Interviewer: The target is a bacterial transposase IS200-like domain-containing protein: MAQTFTNLLTHVVFGTKERASSIQPEWKPDLLAYLGGIIRELDGKAVAINGTDDHVHMLLWMPPTRSISETLRVLKTNSSRWVNQERGRKQTFGWQAGYGAFSVSHSNAAAVVRYIRGQEKHHQRVSFQEEFVAFLRKNGVGYDERYIWE

The starting minibinder is: SIKALKLHVDGKTYYLFAGRAKDDGELIYYFAEQDPKGILLNPKEAYDVKTDEENRTLTASLANLRTGEVTEMVLTLSPEDFERAKAFLKEVQ

In silico complex, binder last:
Amino acid sequence: MAQTFTNLLTHVVFGTKERASSIQPEWKPDLLAYLGGIIRELDGKAVAINGTDDHVHMLLWMPPTRSISETLRVLKTNSSRWVNQERGRKQTFGWQAGYGAFSVSHSNAAAVVRYIRGQEKHHQRVSFQEEFVAFLRKNGVGYDERYIWE
Amino acid sequence: SIKALKLHVDGKTYYLFAGRAKDDGELIYYFAEQDPKGILLNPKEAYDVKTDEENRTLTASLANLRTGEVTEMVLTLSPEDFERAKAFLKEVQ
């Protein structure tokens, strides 16, 4: 068998149903640990995991025999069940269908880790986006309100 | 307060914006292209923003604010824009 070397890092992003702010600080660390546990059970490595009240980001290495789509389905199915069981019958937690998945070069991996680890500052980032739009208006810089963040 | 640096590269117009978060003073950069009609396109958050004297480049990692995709940016600047970029980074940092 010929020797093969691959560096297959994937940055995945998935969000709560309807972008609900349903991931609370009190149990977010447990959710992230649970997601990490699922990746390890699938013989993968979660190089970084973090999230906000409505999104999770992970930098993953998965063995070549594991598809990213199947991995995300397992992550979402098991973690939503876990959240609903742990939190009783107050509110049904769910993930939005779909996900982002982006290949990550070796040279960009450190920057992606830093980005992911900074995600707990979501409130600060939302506040800055509002300040930025106000700055654009004040200075007459044009933008399309419907699509600026796309 | 937010400050802005306007750059011209290969017939395109770009902006680097810098401001400080109100709650902890963290320095935040946004980077965007401006189209010929003056509309700002798809601002991305920029990380590791720096200049490289040897190549006269402005470099950063850009995070798409909707998708989370992180890509590398390397802009080779004119001598004039390079000096403006260095001064801008010194001013905001």

Designer: Every structure and outcome here is a computed prediction, not a measurement.

Interviewer: Binder Y30 rests against target F128, F132 and W149. Does Y30S make the binder stickier?

Designer: No, it is predicted to be less sticky, and no reliable pose emerges. Serine is probably too small to fill that aromatic patch.

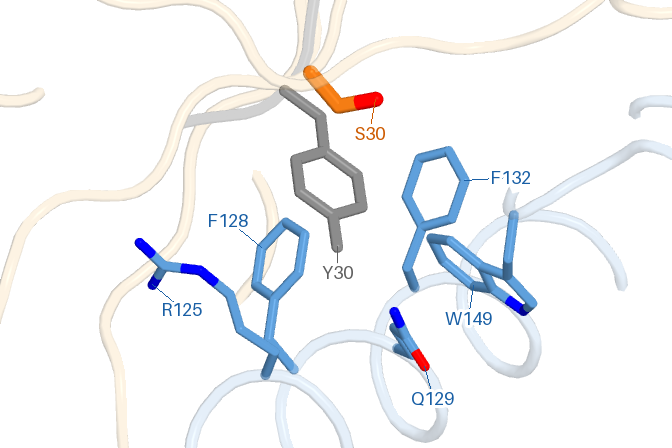
Y30S near target F128, F132 and W149, with the old side chain gray, the new one orange and target residues blue. Only one of the repeated predictions is pictured each time, with dashes for its possible hydrogen bonds; the text goes by what most predictions agree on, which may be fewer bonds.

Interviewer: Binder E69 lies against target F102. Is binding better with E69L?

Designer: No, predicted binding is worse. Leucine might seem a natural partner for phenylalanine, but without a dependable pose the cause is unclear.

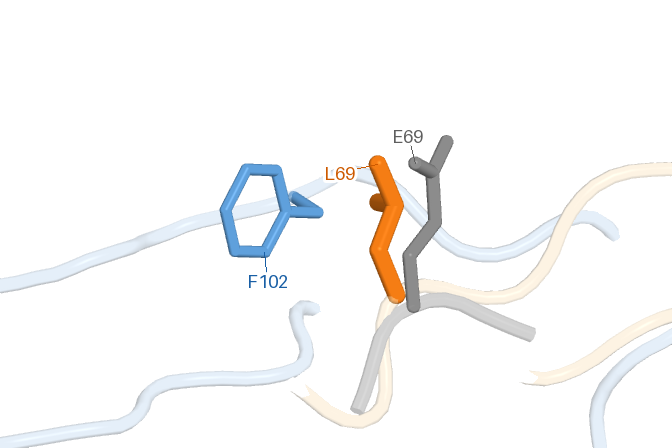
E69L beside target F102.

Interviewer: Binder N42 touches target E150 and hydrogen-bonds to its backbone. Is N42E worth keeping?

Designer: Not especially; modelled binding barely changes. Binder E42 and R66 reach target Y147, while binder Y30 and L65 leave target W149, so gains may offset losses. The start remains the current lead.

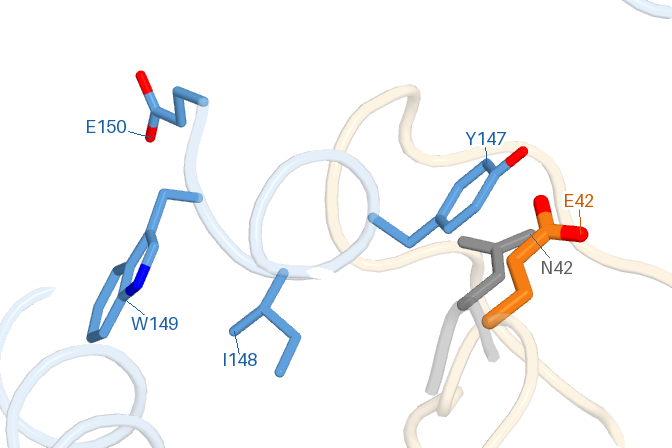
N42E near target Y147, W149 and E150.

Interviewer: Binder S61 and the V70 backbone hydrogen-bond to target N108, and V70 touches target V112 and Y115. If I combine N42L, S61W and V70M, does binding go down?

Designer: No, it is predicted to rise, making this the current lead. L42 still touches target E150, W61 covers target N108 and A111, and M70 meets target A111, V112 and Y115. Nonpolar packing may outweigh the lost hydrogen bonds, though no single replacement can take the credit.

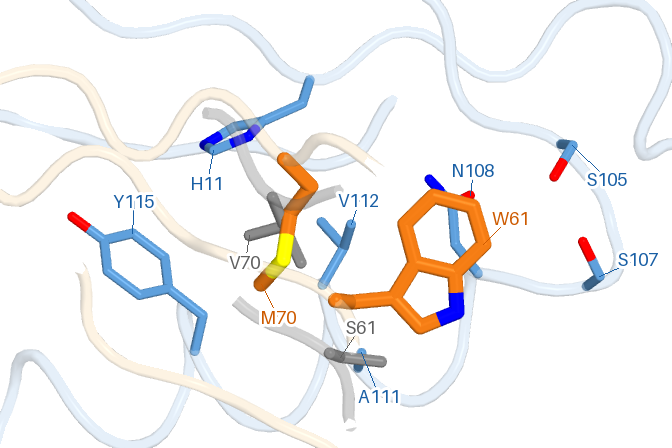
V70M and S61W near target N108, A111, V112 and Y115.

Interviewer: Binder S1 only grazes target E131. Does S1E make it stickier?

Designer: No, about equally sticky in the prediction, so S1 stays. Glutamate also hardly reaches target E131, suggesting this end contributes little.

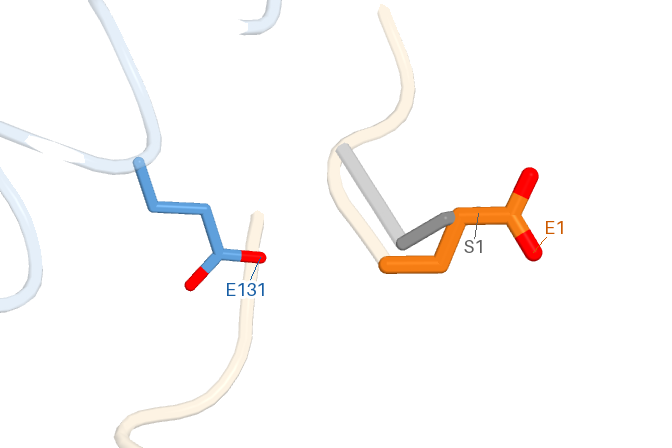
S1E beside target E131.

Interviewer: Binder A21, on a strand, touches target Q124. Does it bind better with A21F?

Designer: Yes, computed binding improves, and F21 is carried forward. Its ring spans target K121, Q124 and R125. These helix residues have polar tips, but their carbon stems probably offer a good packing surface.

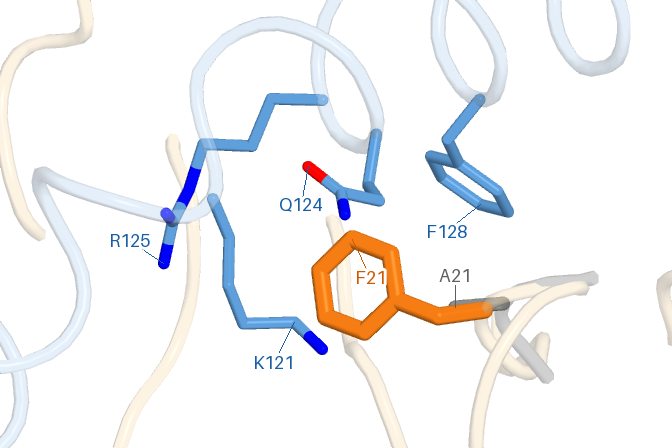
A21F near target K121, Q124, R125 and F128.

Interviewer: Binder E26 and E45 form salt bridges with target K121 and R125 respectively, and E69 meets target F102. Are E26F, E45P and E69D worth adopting together?

Designer: No, predicted binding declines sharply, leaving no trustworthy pose. Lost charge pairs, proline disrupting a strand, or the shorter side chain at 69 could each contribute.

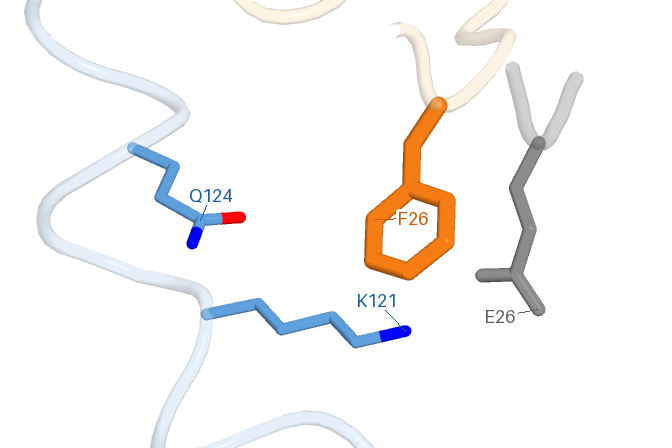
E26F near target K121 and Q124.

Interviewer: Binder I28 sits against target F128. If I introduce I28M, does binding go down?

Designer: Yes, it is expected to drop. Methionine still meets target F128, but binder Y30 loses target Q129 and binder P43 loses target F132. Branched isoleucine may brace this strand and its surroundings better.

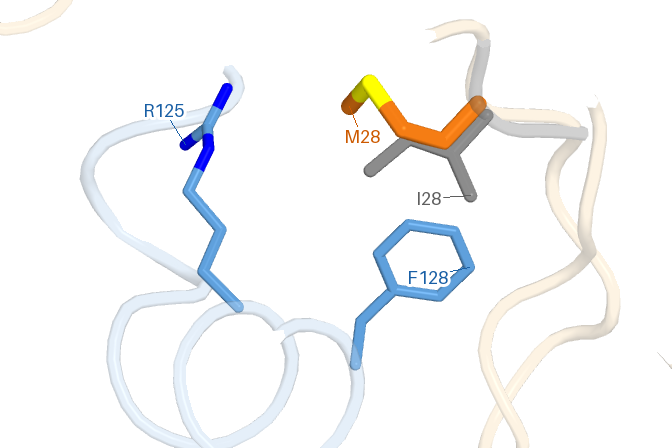
I28M near target R125 and F128.

Interviewer: Binder D23, in a loop, pairs with target K121 and hydrogen-bonds to target Q124. Does D23S, together with I28F, make it stickier?

Designer: No, far less sticky, as modelled. S23 bonds to target Q124 but loses the salt bridge. F28 touches target F128, yet binder Y30 and P43 lose the same contacts as with methionine. Either replacement could be responsible.

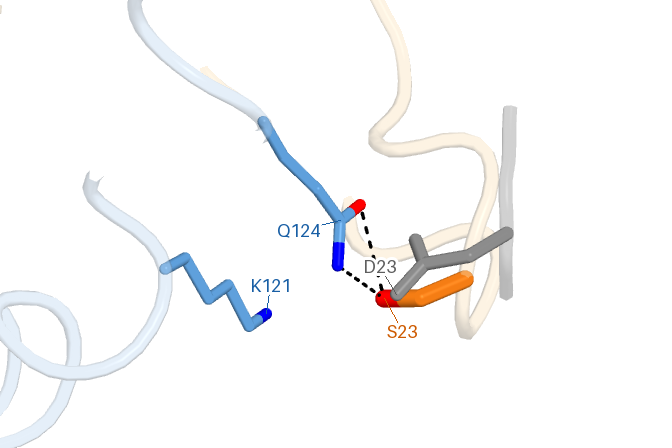
D23S near target K121 and Q124.

Interviewer: Binder L42 touches target E150. Is binding better with L42P?

Designer: Yes, predicted binding is better, and this becomes the current lead. Proline keeps that contact, while binder L40 gains target F132 and binder P43 gains target W149. It may stiffen the loop in a shape that seats those neighbors.

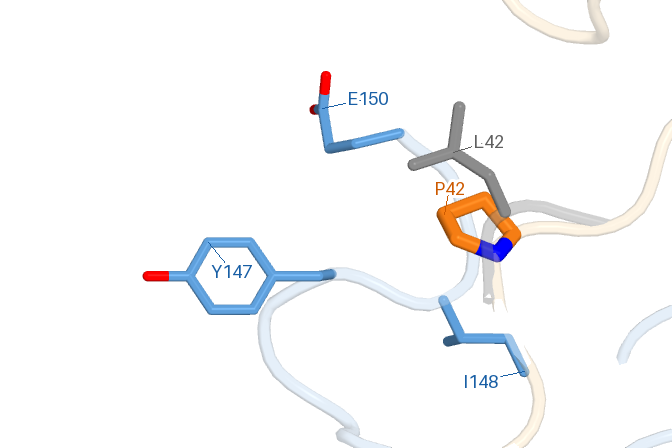
L42P near target Y147, I148 and E150.

Interviewer: Binder F21 now covers target K121, Q124, R125 and F128, while E69 still meets target F102. Would F21D with E69Y be worth keeping?

Designer: No, computed binding falls steeply. D21 forms a salt bridge with target R125, and Y69 touches target F102. The charge pair may not repay the ring's lost packing, but the replacement at 69 could also do the damage.

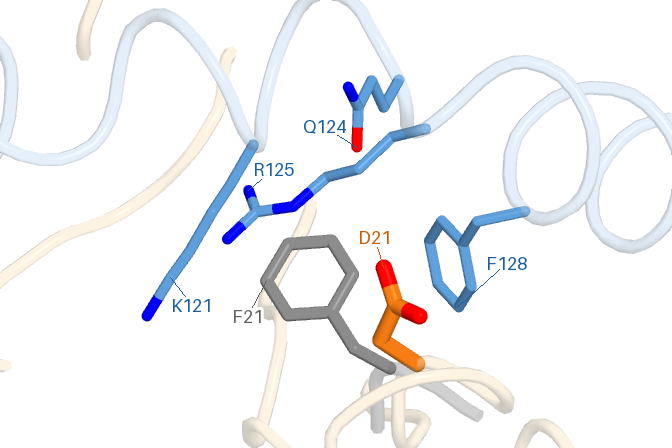
F21D near target K121, Q124, R125 and F128.

Interviewer: Binder A4 touches target F135, and binder W61 covers target N108 and A111. If I introduce A4M and W61S, does binding go down?

Designer: No, it goes up in the prediction, and both are kept. M4 extends from its strand to target F135, N139 and V141, while S61 regains its hydrogen bond to target N108. Fuller packing, the restored bond or both may help.

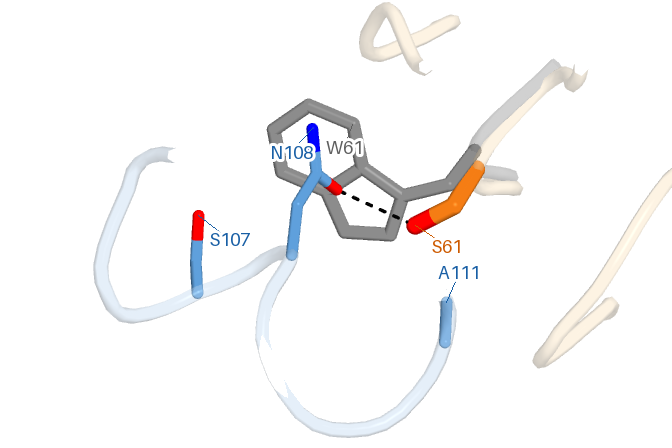
W61S near target S107, N108 and A111.

Interviewer: Binder E69 remains against target F102. Does E69I make it stickier?

Designer: No, it is predicted to be much less sticky. Isoleucine touches target F102, but binder T67 loses that contact and binder G68 loses its hydrogen bond to target H11. Since leucine also fares poorly, glutamate may help position this stretch.

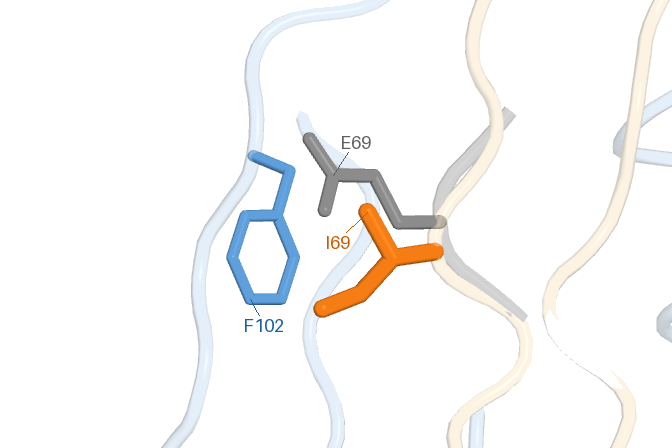
E69I beside target F102.

Interviewer: Binder F17 nestles against target F132, F135 and L136. Does it bind better with F17L?

Designer: No, modelled binding is worse. Leucine keeps the phenylalanines but misses target L136, and binder M4 loses target N139 and V141. This hydrophobic helix face seems to need the ring's reach.

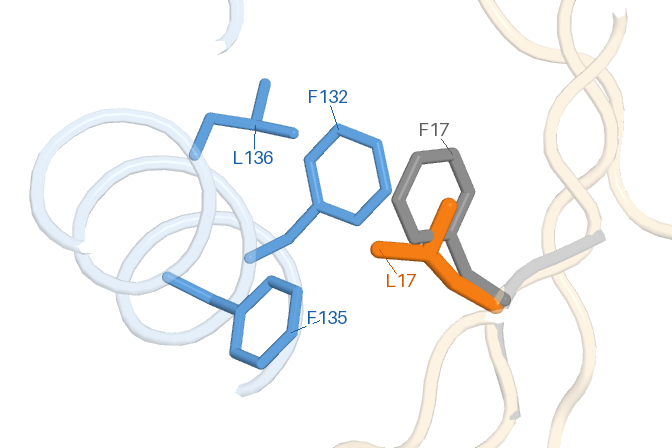
F17L near target F132, F135 and L136.

Interviewer: The backbone of binder G68 hydrogen-bonds to target H11. Is G68P worth adopting?

Designer: No, expected binding declines greatly. Proline touches target V13, but the hydrogen bond disappears and binder T67 leaves target F102. Proline lacks an amide hydrogen and probably cannot match glycine's backbone shape here.

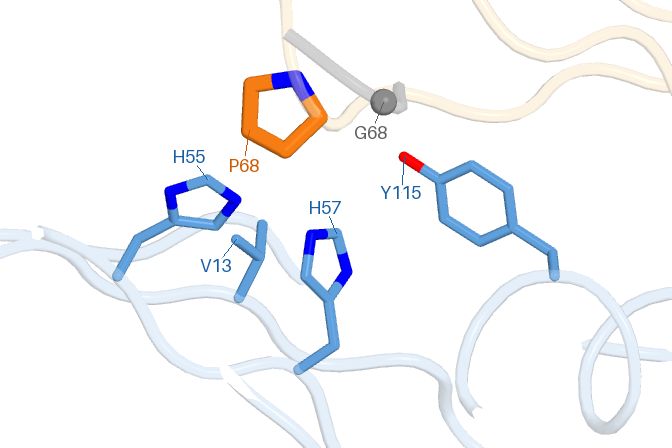
G68P near target V13, H57 and Y115, with the old binder laid onto the new pose.

Interviewer: Binder G38, in a loop, just brushes target G142. With G38S, does binding go down?

Designer: Yes, predicted binding drops. Serine makes similarly scant contact, and binder M4 loses target N139. The contacts don't really explain this one.

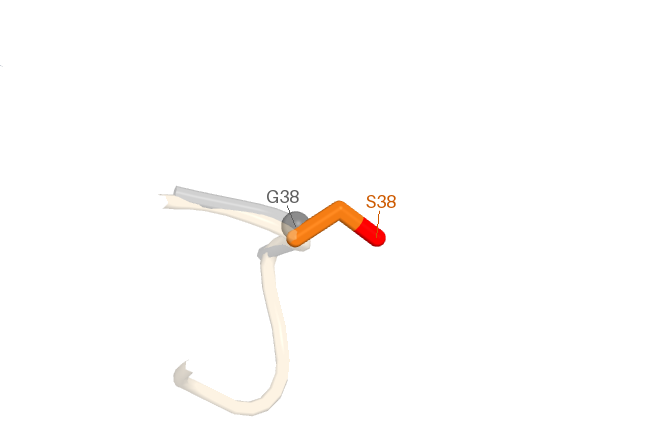
G38S, with no target residue close enough to be drawn.

Interviewer: Binder I2 lies across target F128, E131, F132 and F135. Does I2M make it stickier?

Designer: No, about equally sticky, as computed, so I2 stays. Methionine touches the same residues, suggesting either nonpolar side chain fits.

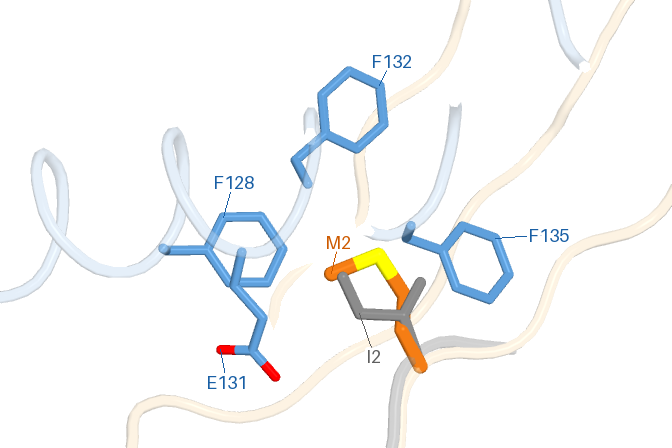
I2M near target F128, E131, F132 and F135.

Interviewer: Which variant ranks best overall?

Designer: The current lead, which differs from the start by A4M, A21F, N42P and V70M: SIKMLKLHVDGKTYYLFAGRFKDDGELIYYFAEQDPKGILLPPKEAYDVKTDEENRTLTASLANLRTGEMTEMVLTLSPEDFERAKAFLKEVQ

It is predicted to bind far better than the start, with a confidently modelled interface.

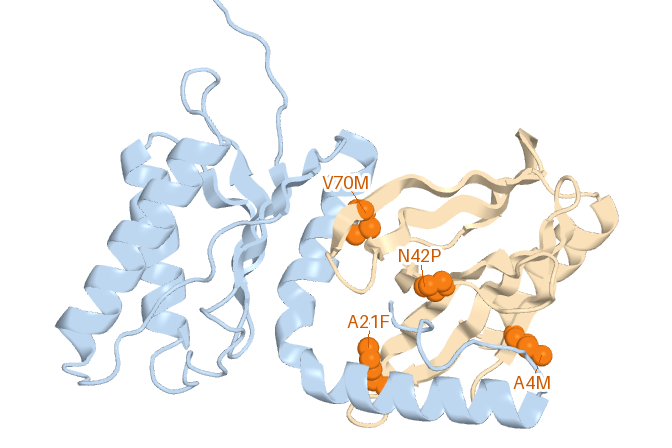
The final complex, with the target pale blue, the binder pale orange and side chains that differ from the start as orange spheres.

Interviewer: What does this target want from a binder?

Designer: The predictions favor broad hydrophobic coverage of target F128, F132, F135, L136 and W149. On the binder, that means aromatic rings at 17 and 30, isoleucine at 28, and isoleucine or methionine at 2. They also favor phenylalanine at 21 against the target's long polar side chains, and proline at 42 beside its tail. Methionines at 4 and 70 appear in improved variants, though only alongside other replacements.

Around that core, the best design keeps acidic binder residues D23, D24, E45 and D48 facing target K121, R125 and R114. The predictions argue against shrinking binder F17 or Y30, or replacing binder G38, G68 or E69, even where a hydrophobic side chain looks like a natural match.